# Side-chain chemistry at a nanobody interface with an arthropod PNT domain

The target, a PNT domain-containing protein from Arthropoda, poses a problem of mixed chemistry. Its helices and loops expose methionine, leucine and phenylalanine beside acidic and other polar groups. A binder has to cover the nonpolar surface while leaving those groups either solvated or hydrogen-bonded.

Target sequence: MPAQVPPLTPGTNKKMTEALKASFASWEKEQIKLNIVKDPREWNETAVEHWLSWAIREFSLEGVKLQQFCMRGKDICAMGKEAFLARAPPFMGDILWEHLEILQKGVEYTDCYPP

Starting nanobody: QVQLVESGGGLVQAGGSLRLSCAASGFILPFTAMGWYRQAPGKEREFVAAIPIRGGSTYYADSVKGRFTISRDNAKNTVYLQMNSLKPEDTAVYYCAVVLLWDIPKPDRADYWGQGTQVTVSS

Co-folded model of the target and the binder:
């Protein structure tokens, strides 16, 4: 592989990948505990609240307000990225939206990050 | 591996404009942003602006809001920084970086840095 300055080393890439994988496993555990279906388009308002509460804890999402998202998963998924991001501070909403997209596709996190 | 190549720096008079480009190659992780940091002589490197790799929110340092615009080209993994109304205080080496979304705007938390491009704003 050609040299880069500063390059992503194998250890750094693996560390980032393992951290994200652990976060997805944490949601899966929470989801099973609370009997929340996998497809976010099927979530009721309570399931959406559980997901947001989990994400706020997991990613330390300062400024994300649960009351901005008192709606069904169908409605959250259908509002569009731009409208969704407007309801949250920069990057906090981007993290939530990217996670929501991954859940909608049913793609395991590891499939997005080759070793 | 990610490789970052900056371009577009140079010398410009105060009030002028420059457009910086940063092309990324290699594998790009989800939950990352590309952004710009800058370092003036004798100062700590500071955050300038960032945009998620997949597009979305933009975020700017207070010192550049309203004057700088960050954007991306969906087709090319390329990020641009349009710098308008440049001031002598903007003189610095500008570095492109790849950073996890939750690490921005921390000044030394980028996982990848470019080589930097010099921007000099004369009075």
């Amino acid at each position: 592989m050609p040299a880069q300055v500063p390059p992503l080393t194998p250890g750094t890439n693996k560390k980032m990948t393992e951290a994200l994988k652990a976060s997805f496993a944490s949601w899966e555990k929470e989801q099973i505990k609370l009997n929340i279906v996998k497809d976010p388009r099927e979530w009721n308002e309570t399931a959406v609240e559980h997901w947001l509460s989990w994400a706020i804890r997991e990613f330390s999402l300062e400024g994300v307000k649960l009351q901005q998202f008192c709606m069904r998963g169908k409605d959250i998924c259908a509002m569009g990225k731009e409208a969704f991001l407007a309801r949250a501070p920069p990057f906090m909403g981007d993290i939530l939206w990217e996670h929501l997209e991954i859940l909608q596709k049913g793609v395991e996190y590891t499939d997005c990050y080759p070793p | 591996q990610v490789q970052l190549v900056e371009s577009g720096g140079g010398l410009v008079q105060a009030g002028g404009s420059l457009r910086l480009s940063c092309a990324a190659s290699g594998f790009i992780l989800p939950f990352t942003a590309m952004g710009w940091y800058r370092q003036a002589p004798g100062k700590e490197r500071e955050f300038v602006a960032a945009i998620p790799i997949r597009g979305g929110s933009t975020y700017y340092a207070d010192s550049v809001k309203g004057r700088f615009t960050i954007s991306r080209d969906n087709a090319k993994n390329t990020v641009y920084l349009q710098m308008n109304s440049l001031k002598p205080e903007d003189t610095a080496v500008y570095y492109c970086a790849v950073v996890l979304l939750w690490d921005i705007p921390k000044p030394d938390r980028a996982d990848y840095w470019g080589q930097g491009t010099q921007v000099t704003v004369s009075s």

All structures and effects described here are computed predictions, not measurements. Residues are numbered sequentially along each chain, without an antibody scheme. Every change is made in the binder, and each variant is built on and compared with the template, the best design up to that point.

## CDR3 and the helix around target Met16

The Leu100→Phe variant is predicted to bind better than the starting design. Leu100 touches only target Met16, whereas the phenyl ring also reaches Ala19 and Leu20, probably burying more of this nonpolar helix face. Binder Tyr112 also gains a hydrogen bond to target Asn13. This variant becomes the template.

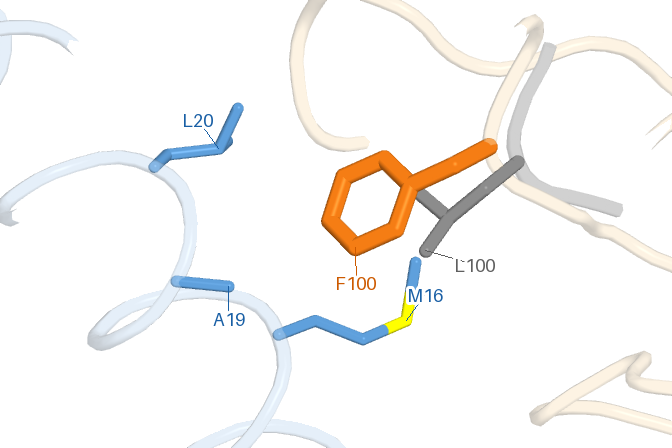
Leu100→Phe beside target Met16, Ala19 and Leu20, with the old side chain in gray, the new one in orange and target residues in blue. Dashes in these pictures mark polar contacts in a single prediction; a bond that most other predictions lack is treated as absent in the text.

For Pro30→Ile + Tyr112→Arg, predicted binding deteriorates sharply. In the template, Pro30 rests on target Leu20, while Tyr112 lies against target Leu8, Thr12, Asn13 and Met16 and hydrogen-bonds to Asn13. The variant cannot be placed reliably, so the cost of each change is unresolved.

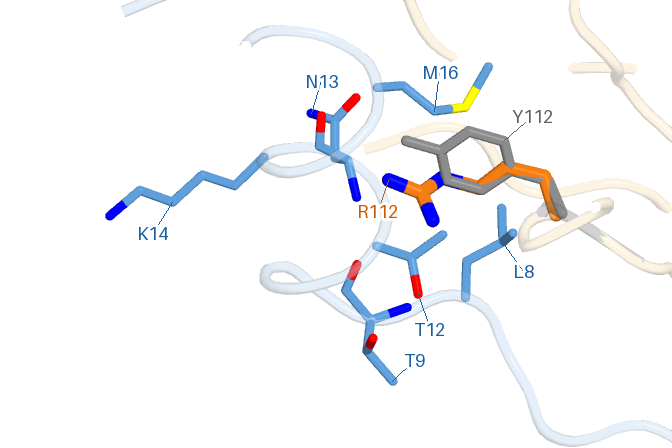
Tyr112→Arg, overlaid on the template pose, near target Leu8, Thr12, Asn13 and Met16.

## CDR1, CDR2 and the surface around target Asp94

Taken on its own, Ser57→Asn appears to disfavor modelled binding strongly. Ser57 fits against target Pro90 and Phe91 and hydrogen-bonds to Asp94 through both backbone and side chain. No dependable pose emerges with asparagine, whose larger amide may not fit where the hydroxyl does.

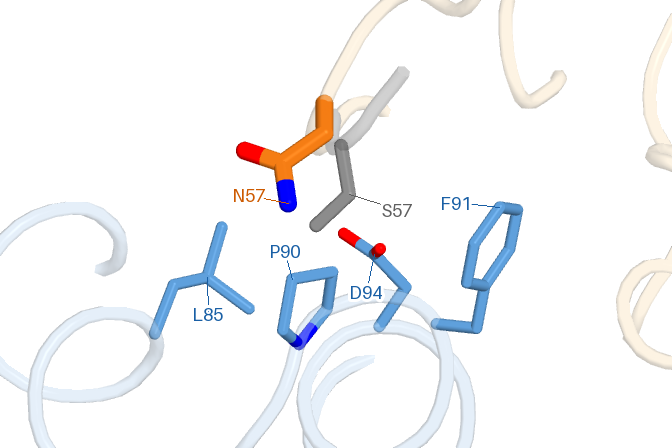
Ser57→Asn with target Leu85, Pro90, Phe91 and Asp94.

Phe27→Leu + Gly55→Ile registers a large loss of predicted affinity. Phe27 covers target Cys112, Tyr113 and Pro114, but leucine keeps no lasting contact. Ile55 leans on target Lys81 in place of glycine's backbone hydrogen bond, and the binder moves, losing further CDR2 contacts. Either change could be responsible.

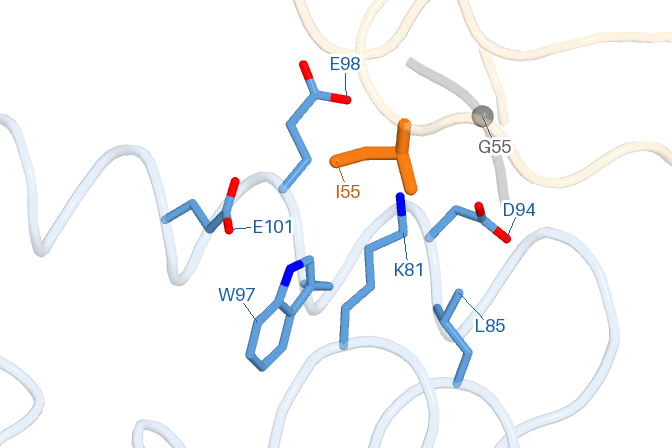
Gly55→Ile near target Lys81, Leu85, Asp94 and Glu98.

Under Phe31→Gln, computed affinity falls steeply. The template's ring sits among target Leu20, Phe24, Ile95, Glu98, His99 and Ile102, and its backbone hydrogen-bonds to Glu98. The variant has no well-defined placement, suggesting that a polar amide is a poor substitute in this largely hydrophobic pocket.

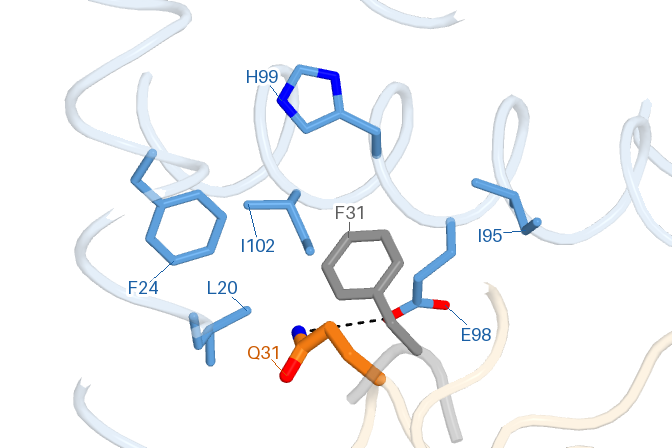
Phe31→Gln among target Leu20, Phe24, Ile95, Glu98, His99 and Ile102.

With Thr32→Ser + Pro52→Val, the binder is predicted to rank far below the template. Thr32 only grazes target Met16, while Pro52 lies on target Phe91 and Asp94. Neither replacement holds a contact in the shifted pose, and neighboring CDR2 residues lose interactions with target Lys81, Pro90 and Phe91. The two effects cannot be separated here.

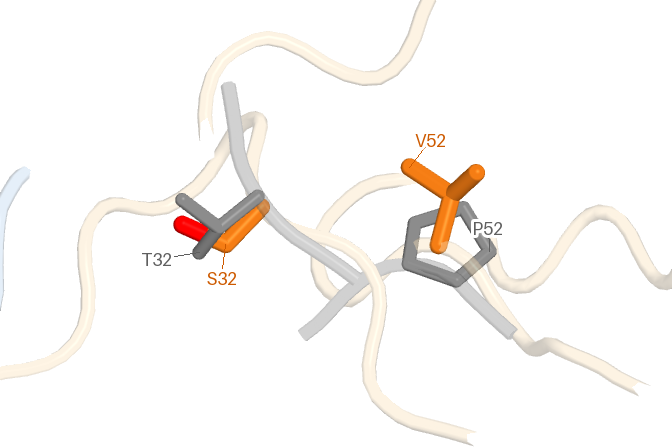
Thr32→Ser + Pro52→Val, with the template overlaid on the new pose and no target residue close enough to draw.

## CDR3 and the hydrophobic center

The Phe100→Val variant is expected to bind much worse. It removes the ring that spans target Met16, Ala19 and Leu20, and its pose is uncertain. A short, β-branched side chain probably cannot reach across that patch.

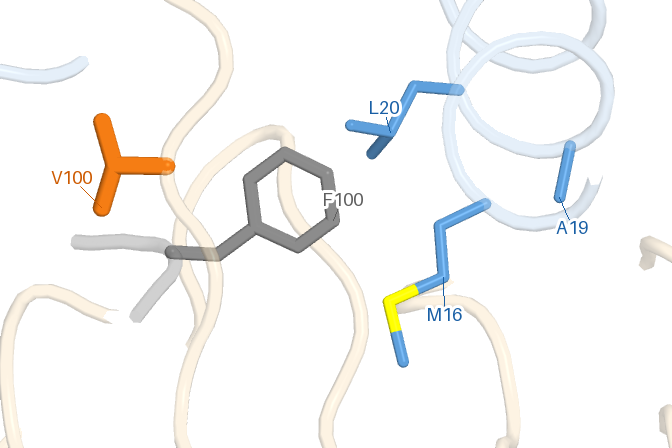
Phe100→Val beside target Met16, Ala19 and Leu20.

For Phe100→Trp, predicted binding holds about steady. The indole keeps target Met16 and Leu20, gives up Ala19, and adds Val5, Leu8 and a hydrogen bond to the Pro6 backbone. Losses elsewhere may offset these gains: binder Tyr95 and Trp113 leave target Val5, and binder Asp111 leaves target Met16. The template retains Phe100.

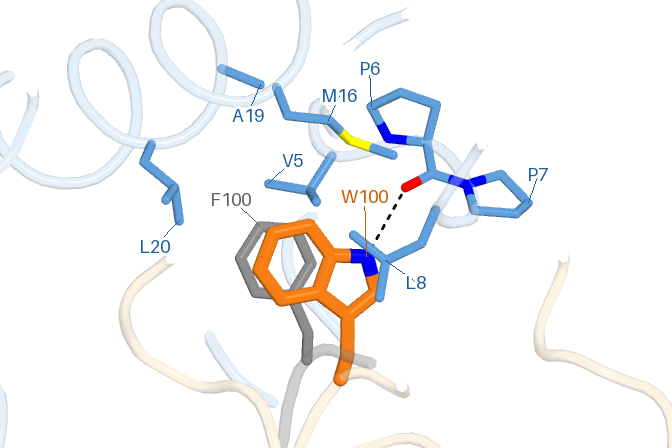
Phe100→Trp with target Val5, Pro6, Leu8, Met16 and Leu20.

Taken together, Ile51→Asp + Leu101→Phe appear to disfavor modelled binding strongly. Ile51 scarcely meets target Phe91, whereas Leu101 nestles against target Phe91, Asp94 and Ile95. The variant gives no trustworthy pose. A charge at the usually inward-facing position 51 and extra bulk at 101 are both plausible causes.

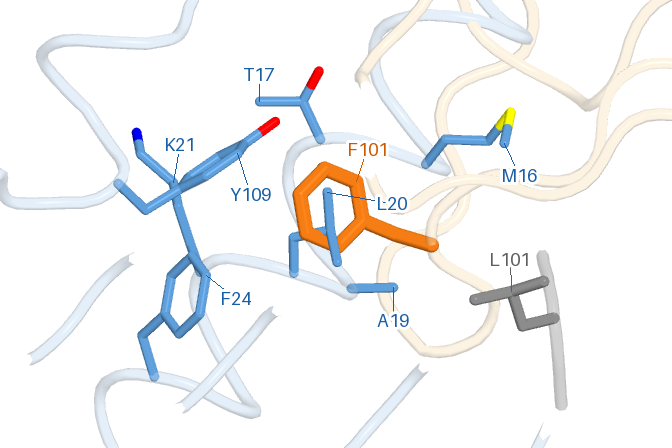
Leu101→Phe, overlaid on the template pose, with target Met16, Ala19, Leu20 and Phe24.

## Contacts around target Glu98 and Thr12

Arg54→His registers a large drop in predicted affinity. Arginine lies against target Glu98 and forms a salt bridge with it, while its backbone hydrogen-bonds to target Lys81. Histidine, shorter and mostly neutral, only brushes both residues, so reach and charge may each matter.

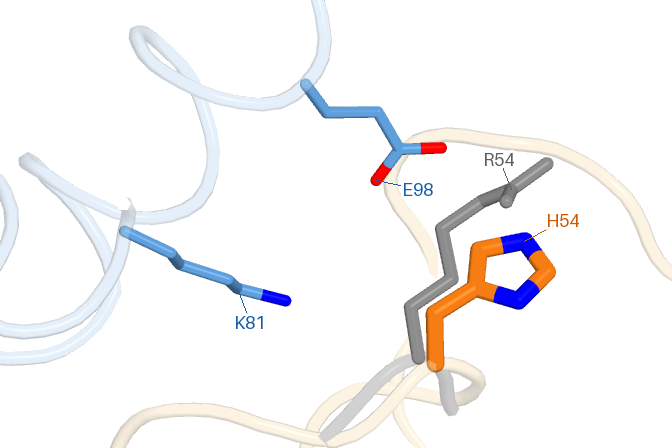
Arg54→His with target Lys81 and Glu98.

Under Phe31→Lys + Tyr112→Gln, computed affinity goes down sharply. The pair removes aromatic rings from both the pocket by target Ile95 and the surface by target Asn13, and no reliable pose remains. Burying lysine's charge is probably costly, although this variant does not isolate that effect.

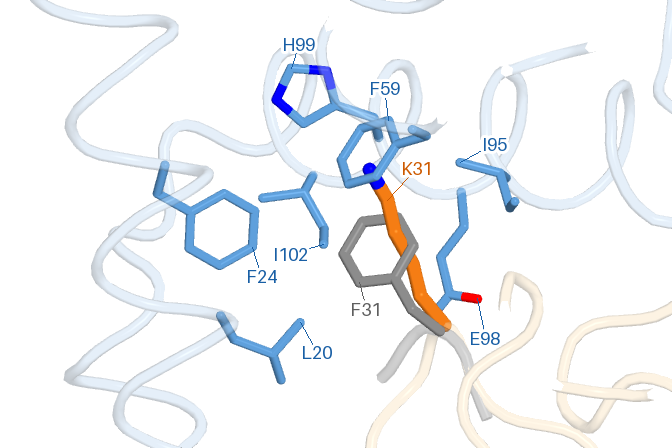
Phe31→Lys, overlaid on the template pose, among target Leu20, Phe24, Ile95 and Glu98.

With Arg54→Ser + Asp111→Leu, the binder is predicted to rank below the template. Serine preserves the backbone hydrogen bond to target Lys81 but loses the Glu98 salt bridge. Binder Asp111 contacts target Thr12 and Met16, whereas leucine merely skims Leu8, and binder Tyr112 loses part of its hold. The surviving Lys81 bond may help explain why the loss is milder than with histidine.

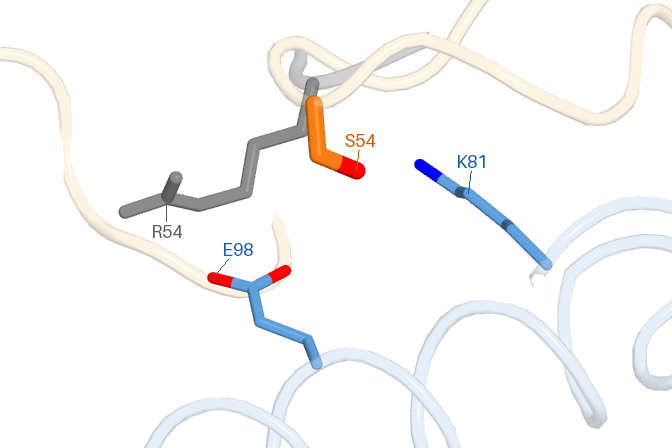
Arg54→Ser with target Lys81 and Glu98.

## The flanks at target Asn13 and Phe91

The Leu29→Tyr + Tyr112→Asp variant is predicted to bind better. Tyr29 keeps leucine's contacts with target Met16 and Leu20, extends to Thr17, Tyr113 and Pro114, and hydrogen-bonds to Thr17 and the Asn13 backbone. Binder Asp112 trades tyrosine's broad contacts for a hydrogen bond to target Thr12. CDR1 thus seems to take over part of the surface that CDR3 releases, and both changes enter the template.

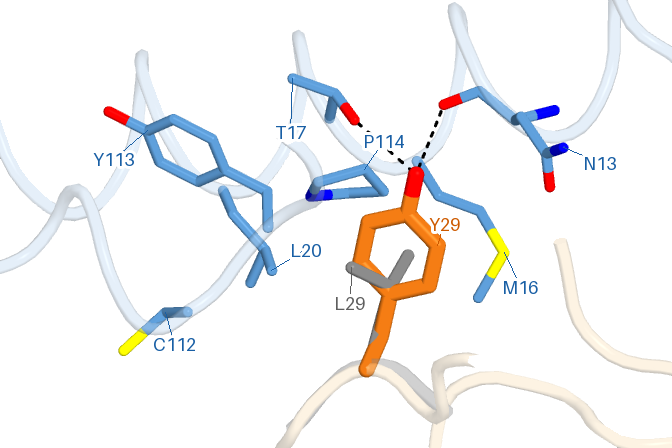
Leu29→Tyr with target Asn13, Met16, Thr17, Leu20, Tyr113 and Pro114.

For Pro52→Val + Ile104→Val, predicted binding improves. Val52 keeps target Asp94 but leaves Phe91, which Val104 contacts just as isoleucine does. In the adjusted pose, binder Tyr59 gains packing and a hydrogen bond with target Asp94. Binder Ser57 loses target Pro90 and its backbone bond to Asp94, and binder Tyr29 no longer rests on target Thr17.

Both changes are carried forward. Because Pro52→Val fares badly alongside Thr32→Ser on an earlier template, its effect may depend on context, or the accompanying changes may decide both outcomes.

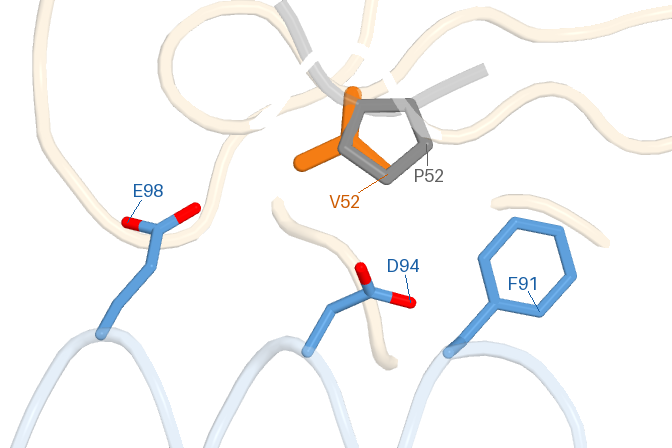
Pro52→Val near target Phe91, Asp94 and Glu98.

As a pair, Asp103→Asn + Asp112→Tyr appear to disfavor modelled binding strongly. Position 103 has no persistent target contact in either form. In the current template, Asp112 sits against target Leu8, Thr9 and Thr12 and hydrogen-bonds to both threonines, whereas tyrosine only grazes Val5, Pro6 and Pro7. The binder shifts, and its Phe100 loses target Ala19 and Leu20, suggesting that the original tyrosine no longer suits this template.

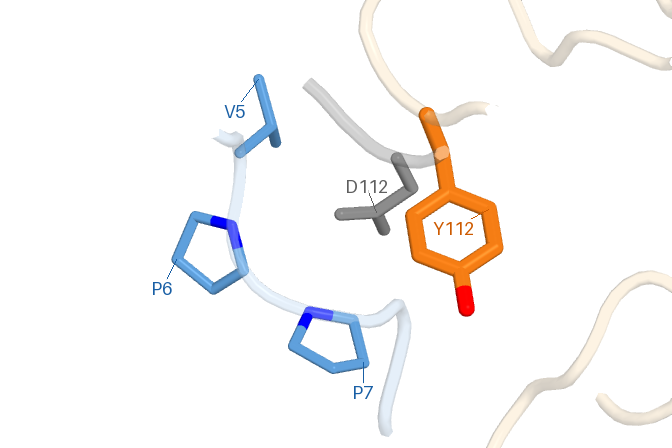
Asp112→Tyr near target Val5, Pro6 and Pro7, with the template overlaid on the new pose.

Leu101→Phe alone registers a large loss of predicted affinity. Both side chains touch target Phe91, Asp94 and Ile95, so the list of partners does not explain the result. The ring may be too bulky, since the pose moves and binder Asp112 loses a hydrogen bond to target Thr9.

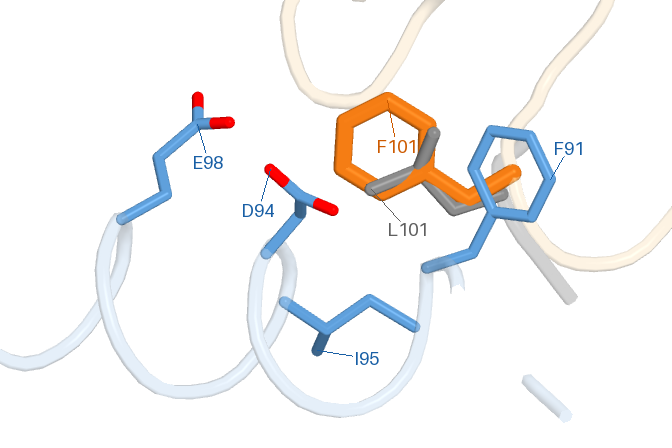
Leu101→Phe against target Phe91, Asp94, Ile95 and Glu98.

## CDR1 and the target's terminal segments

Under Tyr29→Phe + Pro30→Ala, computed affinity goes down. Phe29 keeps target Tyr113 and Pro114 and adds a backbone hydrogen bond with Cys112, but loses Asn13, Met16 and Leu20. Ala30 retains target Cys112 without proline's contacts to Leu20 and Ile102. The pose shifts, and both the missing hydroxyl and a more flexible loop could contribute.

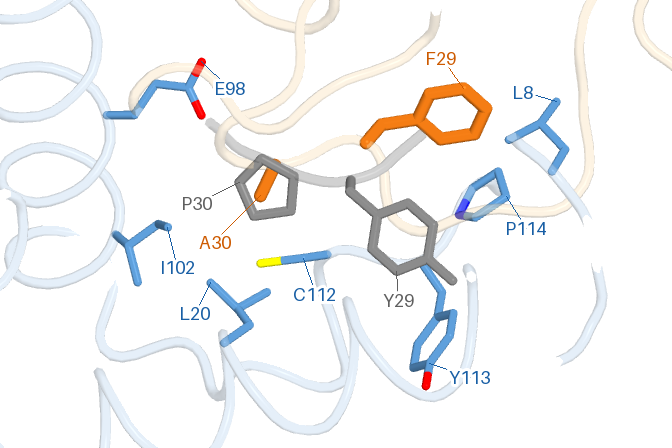
Tyr29→Phe + Pro30→Ala with target Leu20, Ile102, Cys112, Tyr113 and Pro114.

With Phe27→Arg + Asp112→Asn, the binder is predicted to rank far below the template. Arg27 gives up the ring's contacts with target Cys112, Tyr113 and Pro114 and only just reaches Thr110. Asn112 lacks aspartate's hydrogen bonds to target Thr9 and Thr12, and binder Tyr29 loses its bonds to target Asn13 as the pose changes. A new salt bridge from binder Arg54 to target Glu101 evidently does not compensate.

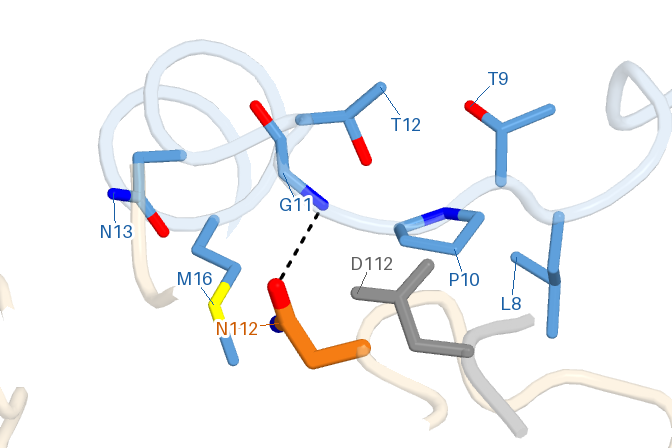
Asp112→Asn near target Leu8, Thr9, Thr12 and Met16.

The Gly26→Ile + Tyr29→Leu variant is expected to bind worse. Gly26 has no stable target contact, and isoleucine adds only a glancing one with Leu8. Leu29 holds target Met16 and Leu20 but forfeits Asn13, Tyr113 and Pro114, while binder Phe27 and Pro30 slip off target Cys112. This is consistent with Tyr29 helping to position CDR1 between the target's helix and tail.

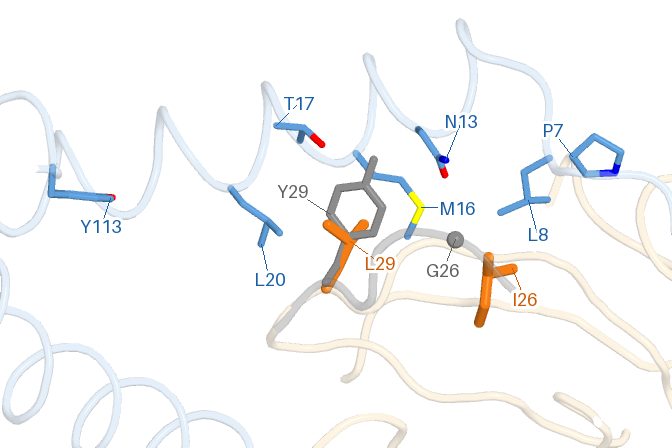
Gly26→Ile + Tyr29→Leu with target Leu8, Asn13, Met16, Leu20 and Tyr113.

## The interface as a whole

The best design carries Leu29→Tyr + Pro52→Val + Leu100→Phe + Ile104→Val + Tyr112→Asp. It is predicted to bind far better than the starting nanobody, and its interface is modelled with confidence.

Final sequence: QVQLVESGGGLVQAGGSLRLSCAASGFIYPFTAMGWYRQAPGKEREFVAAIVIRGGSTYYADSVKGRFTISRDNAKNTVYLQMNSLKPEDTAVYYCAVVFLWDVPKPDRADDWGQGTQVTVSS

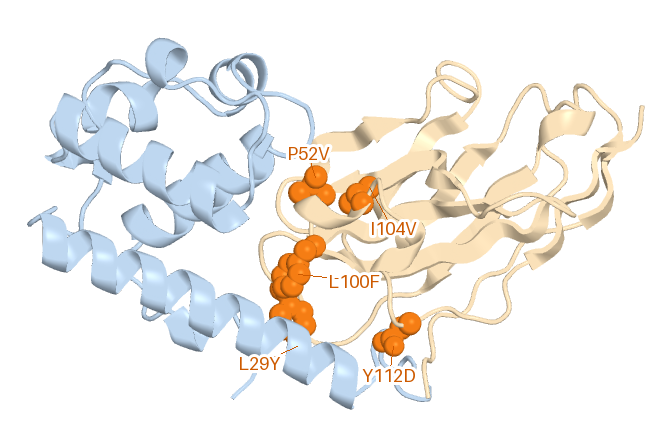
The final complex, with the target in pale blue, the binder in pale orange and side chains that differ from the start as orange spheres.

The predictions favor a hydrophobic center with closely matched side-chain sizes. Binder Phe31 fills the pocket lined by target Leu20, Phe24 and Ile95. Position 100 does best with an aromatic ring over target Met16 and Leu20, phenylalanine and tryptophan being about equal, whereas position 101 prefers leucine to phenylalanine against target Phe91 and Ile95. At the acidic edge, a small hydroxyl at 57 suits target Asp94, and arginine at 54 suits target Glu98, although the final pose shows packing there without the salt bridge.

Other preferences rest on paired changes and are less certain. They include binder Phe27 and Pro30 against the target's C-terminal tail, Tyr29 linking that tail to target Asn13, and Asp112 hydrogen-bonded to target Thr9 and Thr12. Valines at 52 and 104 are favored together on that background. The predictions argue most clearly against a polar residue at 31, a short side chain at 54 or 100, and added bulk at 57 or 101.